# Mutations in a minibinder against adenylate kinase

The target was adenylate kinase from Bacteroidota.

Target sequence: MEASVYRHIHVLGAPGAGVTTLGKALAERLGLSHFDTDDYYWFTDDDLPYRRKRNPEHRLRLLRSDLESAADWVLSGSLCGWGDSLADQFDLVVYLWAPVALRHARIRQREEARYGADRLSPPDGDLNKVYEKFQTWAAGYDSAEGNIRSRAAELNWLEQFSCPVIRIEEDMPVDAMVSRVIALKGS

Starting binder sequence: SRRRRRRARMIDRIFEEAEEANLSDSEMRRVFDTLVEAALDSPDNDEEFEDYYEFLLDFIEDAKSR

This is the structural model for those sequences.
């Protein structure tokens, strides 16, 4: 595995920007454990997973325990609203964003792989309405204001960190993103 | 069709409530997946589709009030 000065990496960003994909790729390349904040939202110990949401304190306790046990890690996903107390543990933060058209295409590719293009397609696809509403919600990230998770809110949230923060905000393959992160030298 | 238009209004309502509640990515994925399940399981059963709809309204309300 390649050596890295960074041992506690946080990856966050826009829906459809590749946050989880980059997190997994970094962890694999650097020999770090990978965690995703989505894994802590729901109880998964019954026959109907994802039916019960963990409260924020419970999520934080489980996540903190896992991070401590792994020692070195990449955490992908947003911590806004429940995980701010972990902010001082990161030694690198990576923010991902891409133009809405690209994020739309990536979401489309993912959902077409799941359900098939015909079911998503207007006018007759039976999943078209739900899919289009989801795409509209994901696109809203760029212009949302107030206390809603948004580009503005997350860019403001990044200002609190004393560790390096890098922003990858262009069309770039995951391998190139990984190489850019690895090329960083601790200052 | 009347069924399709009625369901479209229900879906619109769910996303309006979800945006107002400022749901997380994980919560929005749950909304999306549940509505997909509703469409796939209940193509001709309006009562069953409405059960999914009522579940989602309750889910969103719980997210607001934590």
């Amino acid at each position: 595995m390649e050596a890295s000065v960074y041992r506690h990496i946080h990856v966050l960003g826009a829906p459809g920007a590749g946050v989880t994909t980059l997190g997994k790729a970094l962890a694999e390349r650097l020999g770090l454990s990978h965690f995703d904040t989505d894994d802590y939202y729901w109880f998964t110990d019954d026959d109907l997973p994802y039916r019960r949401k963990r409260n924020p304190e419970h999520r934080l306790r489980l996540l903190r325990s896992d991070l401590e046990s792994a020692a070195d890690w990449v955490l992908s996903g947003s911590l806004c609203g429940w995980g701010d107390s972990l902010a001082d543990q990161f030694d690198l933060v990576v923010y991902l964003w891409a133009p809405v058209a690209l994020r739309h295409a990536r979401i489309r590719q993912r959902e077409e792989a799941r359900y098939g293009a015909d079911r998503l397609s207007p006018p007759d696809g039976d999943l078209n309405k739900v899919y289009e509403k989801f795409q509209t919600w994901a696109a809203g990230y760029d212009s949302a204001e107030g206390n809603i998770r948004s580009r503005a809110a997350e860019l403001n949230w990044l200002e609190q960190f004393s560790c390096p923060v890098i922003r990858i905000e262009e069309d770039m393959p995951v391998d190139a993103m990984v190489s850019r992160v690895i090329a960083l030298k601790g200052s | 069709s009347r069924r399709r238009r009625r369901r479209a209004r229900m879906i619109d309502r769910i996303f309006e409530e979800a945006e107002e509640a400022n749901l997380s990515d994980s919560e929005m994925r749950r909304v999306f997946d549940t509505l997909v399940e509703a469409a796939l399981d209940s193509p001709d059963n309006d009562e069953e589709f409405e059960d999914y709809y009522e579940f989602l309204l309750d889910f969103i309300e719980d997210a607001k009030s934590r």

All structures and effects described here came from computational prediction of the complex, not from measurement.

## Ser26Tyr

Ser26, in binder helix 2, lay against target Tyr41 and hydrogen-bonded to Trp42. The tyrosine mutant was predicted to bind worse than the starting design, which remained the template. The ring contacted target Asp38 and Trp42 without the hydrogen bond, suggesting that a small polar residue fitted better.

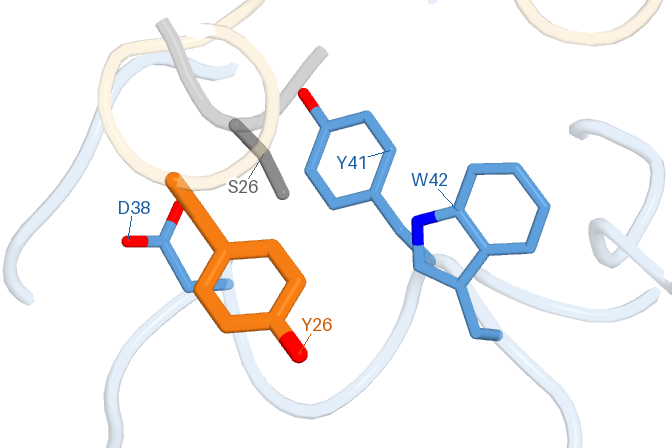
Ser26Tyr, with the old side chain in gray, the new one in orange, and target Asp38, Tyr41 and Trp42 in blue. Each close-up shows one of several predicted models, with close polar atoms joined by dashes; the text goes by what most predictions agree on, which may be fewer bonds.

## Glu37Asp

Glu37, in binder helix 2, only grazed target Arg51. Shortening it was predicted to be harmless, and the template stayed as it was. Asp37 had no persistent partner, while binder Leu40 reached target Arg119. The original contact probably contributed little.

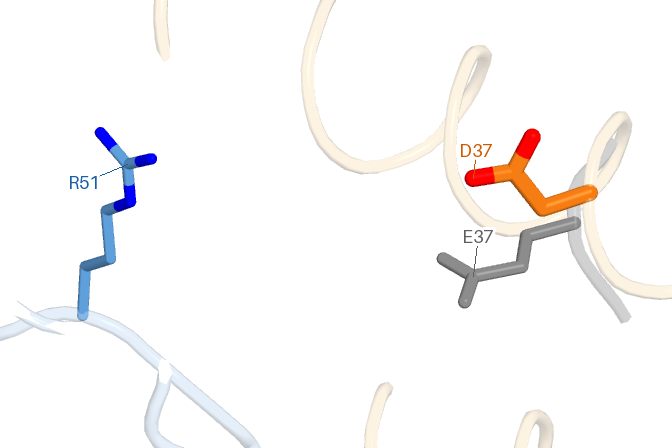
Glu37Asp beside target Arg51.

## Ala39Arg

Ala39, in binder helix 2, made marginal contact with target Asp126 and Leu127. Predicted affinity decreased with arginine, which was not kept. Arg39 leaned on both residues and hydrogen-bonded to the Asp126 backbone, but binder Arg30 lost contact with target Tyr50. Accommodating the long side chain may have cost more than it supplied.

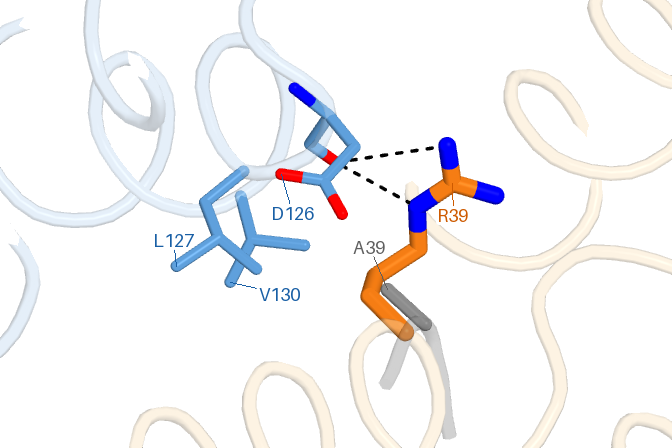
Ala39Arg near target Asp126, Leu127 and Val130.

## Ala63Arg

Ala63, in binder helix 3, lightly touched target Lys53. Arginine here was predicted to be harmful and was discarded. It found no stable partner, and the bonds from binder Glu27 to target Lys53 and from binder Ser26 to target Trp42 disappeared. Added positive charge near Lys53 may have disturbed this region.

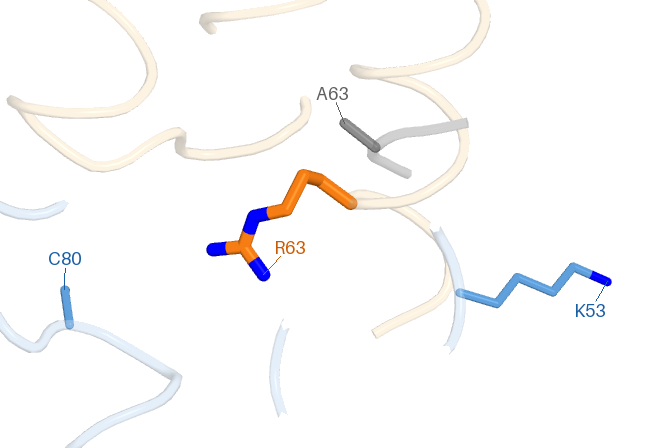
Ala63Arg with target Lys53 and Cys80.

## Glu54Asp

Glu54, in binder helix 3, had no lasting contact with the target. Predicted affinity was essentially unchanged by aspartate, and the template was retained. Asp54 also stayed clear of the target. The hydrogen bond from binder Arg30 to the backbone of target Tyr50 was lost, so it appeared dispensable.

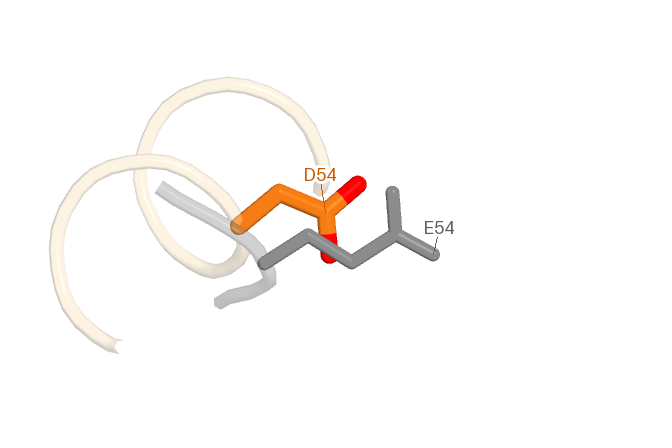
Glu54Asp, with no target residue close enough to be drawn.

## Asn22Ile

Asn22, in the loop between binder helices 1 and 2, rested against target Ile148. The isoleucine mutant was expected to be a far weaker binder and was dropped. It could not be placed reliably on the target, so contacts offered no explanation. The loop may have needed a polar residue, or a backbone shape that β-branched isoleucine disfavors.

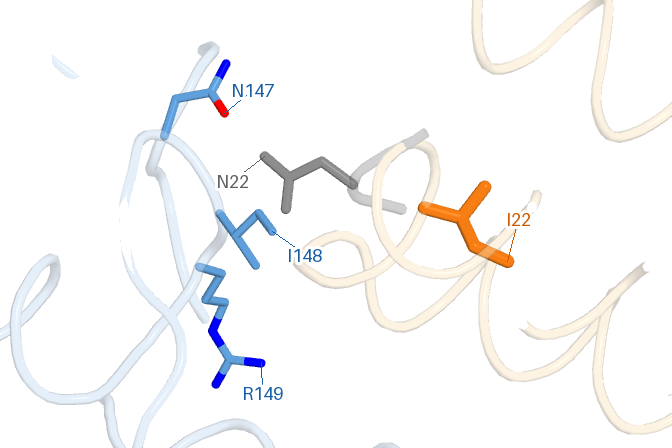
Asn22Ile laid onto the template's pose, near target Asn147, Ile148 and Arg149.

## Asp12Gln

Asp12, in binder helix 1, formed salt bridges with target Lys129 and Lys133. Glutamine lowered predicted affinity and was not adopted. It touched Lys133, but a neutral amide cannot form salt bridges, which likely explained the decline.

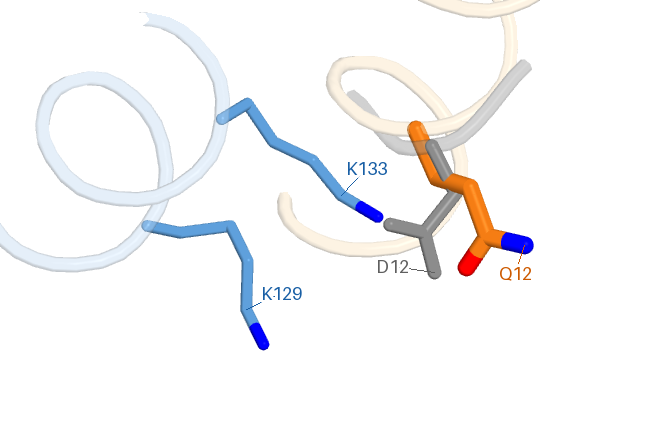
Asp12Gln facing target Lys129 and Lys133.

## Glu16Asp/Ser24Asn/Val36Met

In the binder, Glu16 (helix 1) had no regular partner, Ser24 (loop) brushed target Tyr41, and Val36 (helix 2) sat against target Tyr115 and Leu127. This mutant was predicted to bind better and became the template.

Asp16 grazed target Lys133, Asn24 hydrogen-bonded to target Tyr41, and Met36 added target Val130 to valine's contacts. Binder Arg7 also gained a salt bridge with target Asp126. Flexible methionine may have filled the hydrophobic patch more fully, but the gain could not be assigned to any one mutation.

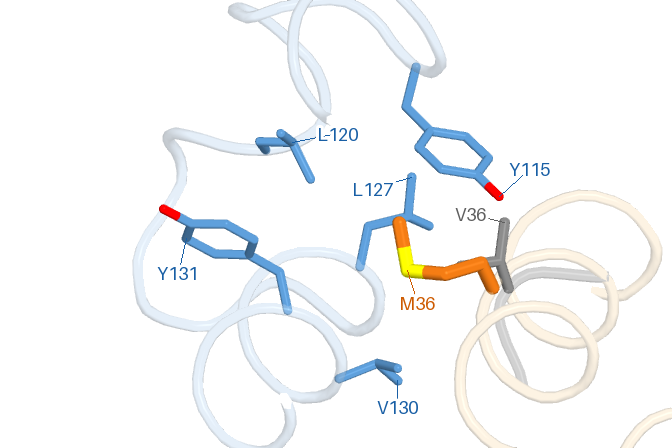
Val36Met among target Tyr115, Leu120, Leu127, Val130 and Tyr131.

## Asn24Met/Leu40Phe/Arg66Met

In the new template, loop residue Asn24 hydrogen-bonded to target Tyr41, Leu40 (helix 2) contacted target Tyr115 and Leu127, and the terminal Arg66 had no steady partner. Predicted affinity fell sharply, and the mutations were discarded. The modelled complex was too uncertain to interpret. Crowding by Phe40 or loss of a polar loop residue could have contributed.

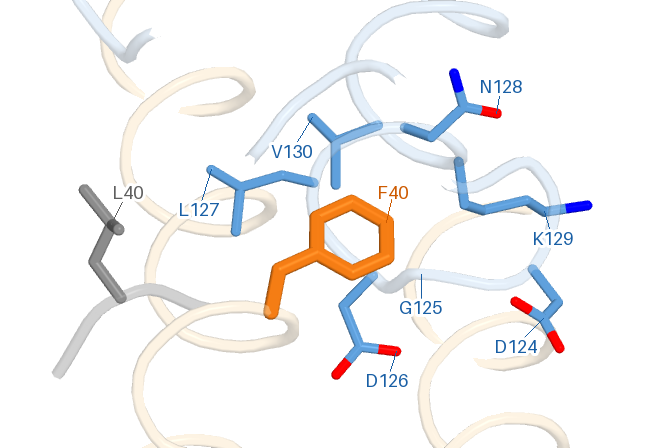
Leu40Phe laid onto the template's pose, beside target Asp124 through Val130.

## Ala8Ser/Arg30Glu/Phe55Tyr

Binder Ala8 (helix 1) skimmed target Lys129, and binder Phe55 (helix 3) lay on target Pro49 and Tyr50. Binder Arg30 (helix 2) contacted target Trp42, Leu48 and Arg51, hydrogen-bonding to the Pro49 and Arg51 backbones. The mutant was predicted to bind about as well as the template and did not replace it.

Ser8 hydrogen-bonded to target Lys129 and Tyr55 to the backbone of target Arg51, while Glu30 touched only target Trp42. Gains and losses may have cancelled.

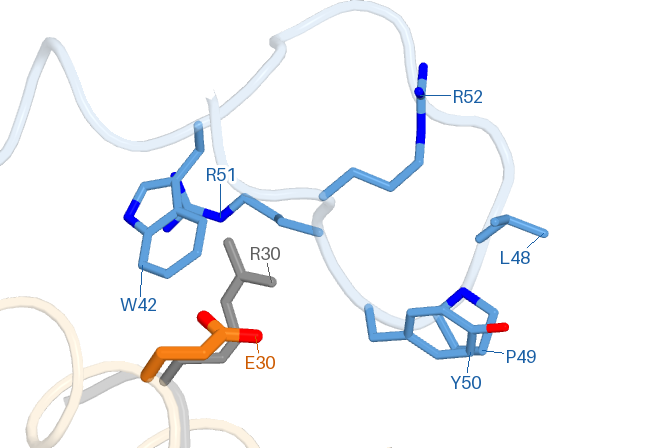
Arg30Glu with target Trp42 and Leu48 through Arg52.

## Asp12Trp/Asp16Lys/Met36Phe

In binder helix 1, Asp12 paired with target Lys129 and Lys133, and Asp16 just reached the latter. Binder Met36 covered target Tyr115, Leu127 and Val130. The combination was predicted to be very harmful and was rejected.

The binder shifted, and neither Trp12 nor Lys16 engaged the target, although Phe36 kept methionine's partners. Losing negative charge near the lysines was a plausible cause, consistent with Asp12Gln, but added bulk may also have mattered.

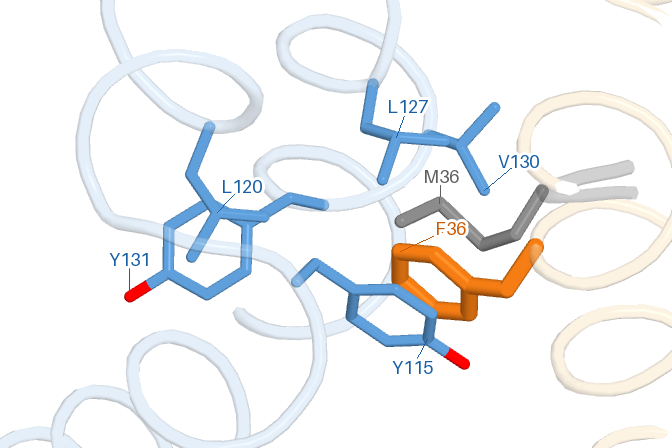
Met36Phe among target Tyr115, Leu120, Leu127, Val130 and Tyr131.

## Ala39Ile

In this template, Ala39 of helix 2 rested on target Asp126 and Leu127. Isoleucine made little difference to predicted affinity and was not carried forward. It touched the same residues, while binder Arg7 lost its salt bridge with target Asp126. The site apparently tolerated moderate nonpolar bulk more readily than arginine.

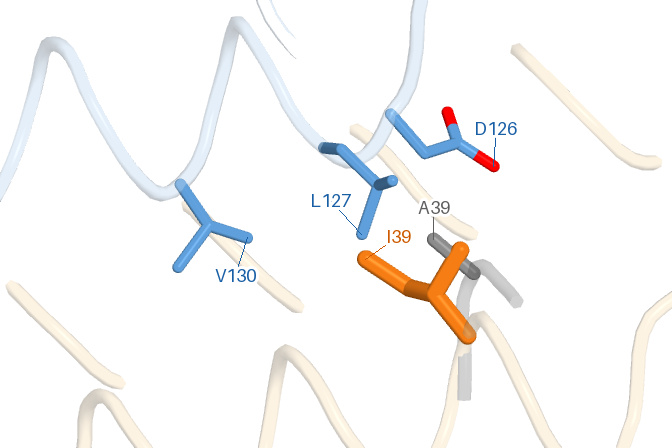
Ala39Ile near target Asp126, Leu127 and Val130.

## Phe15Ala/Glu27Ile/Phe59Val

Binder Phe15 (helix 1) nestled against target Val130, Lys133 and Phe134. Binder Glu27 (helix 2) formed a salt bridge with target Lys53, and binder Phe59 (helix 3) met target Trp42. The mutant was predicted to bind much worse and was set aside. No dependable binding geometry emerged. Removing aromatic packing and a charge pair together probably undermined the interface, though their separate costs were unknown.

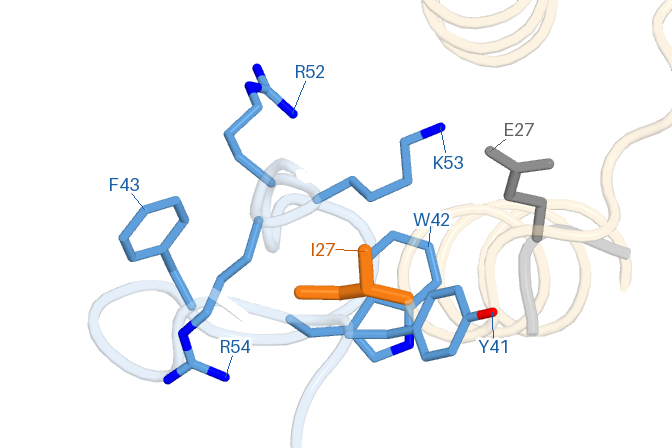
Glu27Ile laid onto the template's pose, near target Tyr41 through Phe43 and Arg52 through Arg54.

## Asn24Gln/Phe32Glu/Glu37Ala

Binder loop residue Asn24 hydrogen-bonded to target Tyr41. In binder helix 2, Phe32 sat among target Glu111, Tyr115, Val130, Tyr131 and Phe134, while Glu37 grazed target Leu48 and Pro49. This mutant was expected to be a weaker binder, so the template stood.

Gln24 preserved the hydrogen bond, and Ala37 made no lasting contact. Glu32 paired with target Arg110 but lay near the like-charged Glu111 and kept only Phe134 as a packing partner. Placing an acid in this largely hydrophobic site was the likeliest cause, although it was not tested alone.

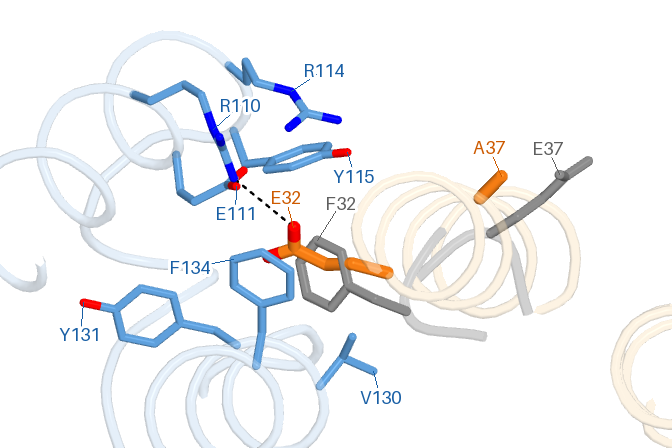
Phe32Glu/Glu37Ala with target residues including Arg110, Glu111, Tyr115 and Phe134.

## Arg30Asp

Arg30, in binder helix 2, contacted target Trp42, Leu48 and Arg51 and hydrogen-bonded to that loop's backbone. Aspartate was predicted to be helpful, and this mutant became the template.

Asp30 settled against target Tyr41, Trp42 and Phe43 and hydrogen-bonded to the Trp42 backbone. Binder Asn22 gained hydrogen bonds to the backbones of target Gly146 and Ile148, whereas binder Asn24 left target Tyr41. A short carboxylate may have suited a backbone amide here. Charge reversal alone might not have sufficed, since glutamate had brought no gain, albeit alongside other mutations.

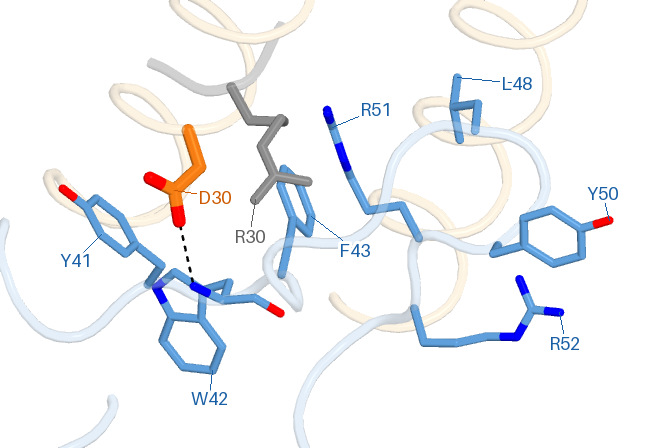
Arg30Asp with target residues including Tyr41, Trp42, Phe43 and Arg51.

## Glu16Asp/Ser24Asn/Arg30Asp/Val36Met

The best design overall carried these four mutations. It had a confidently modelled interface and was predicted to bind better than the starting binder.

Final sequence: SRRRRRRARMIDRIFDEAEEANLNDSEMRDVFDTLMEAALDSPDNDEEFEDYYEFLLDFIEDAKSR

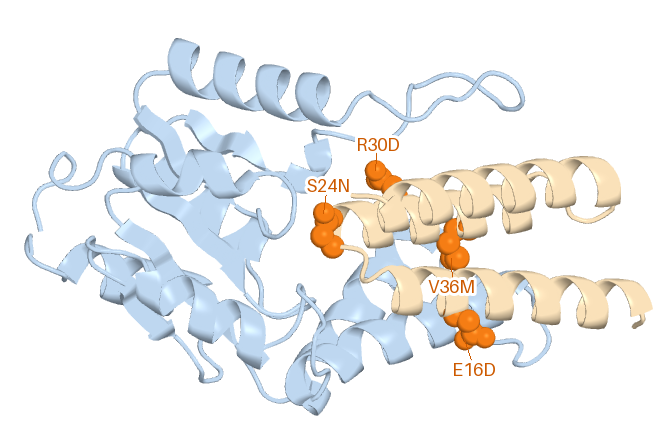
The final complex, with the target in pale blue, the binder in pale orange and the mutated side chains as orange spheres.

The predictions favored a hydrophobic binder face against the target helices bearing Tyr115, Leu127, Val130 and Phe134, with aromatic Phe15 and Phe32 beside Met36 and Leu40. At the target loop around Trp42, they favored small polar Ser26 and short acidic Asp30, with Phe55 and Phe59 packed nearby. Support for the hydrophobic positions came only from contacts and combined mutations.

Around these patches, the predictions favored an acid at binder position 12, facing target Lys129 and Lys133, and asparagine at position 22, beside target Ile148. Conservative changes at binder positions 37 and 54 were tolerated, as was isoleucine at 39. The predictions argued against tyrosine at 26, isoleucine at 22, arginine at 39 or 63 and neutralizing Asp12, and, less directly, against replacing the interface phenylalanines with small or charged residues.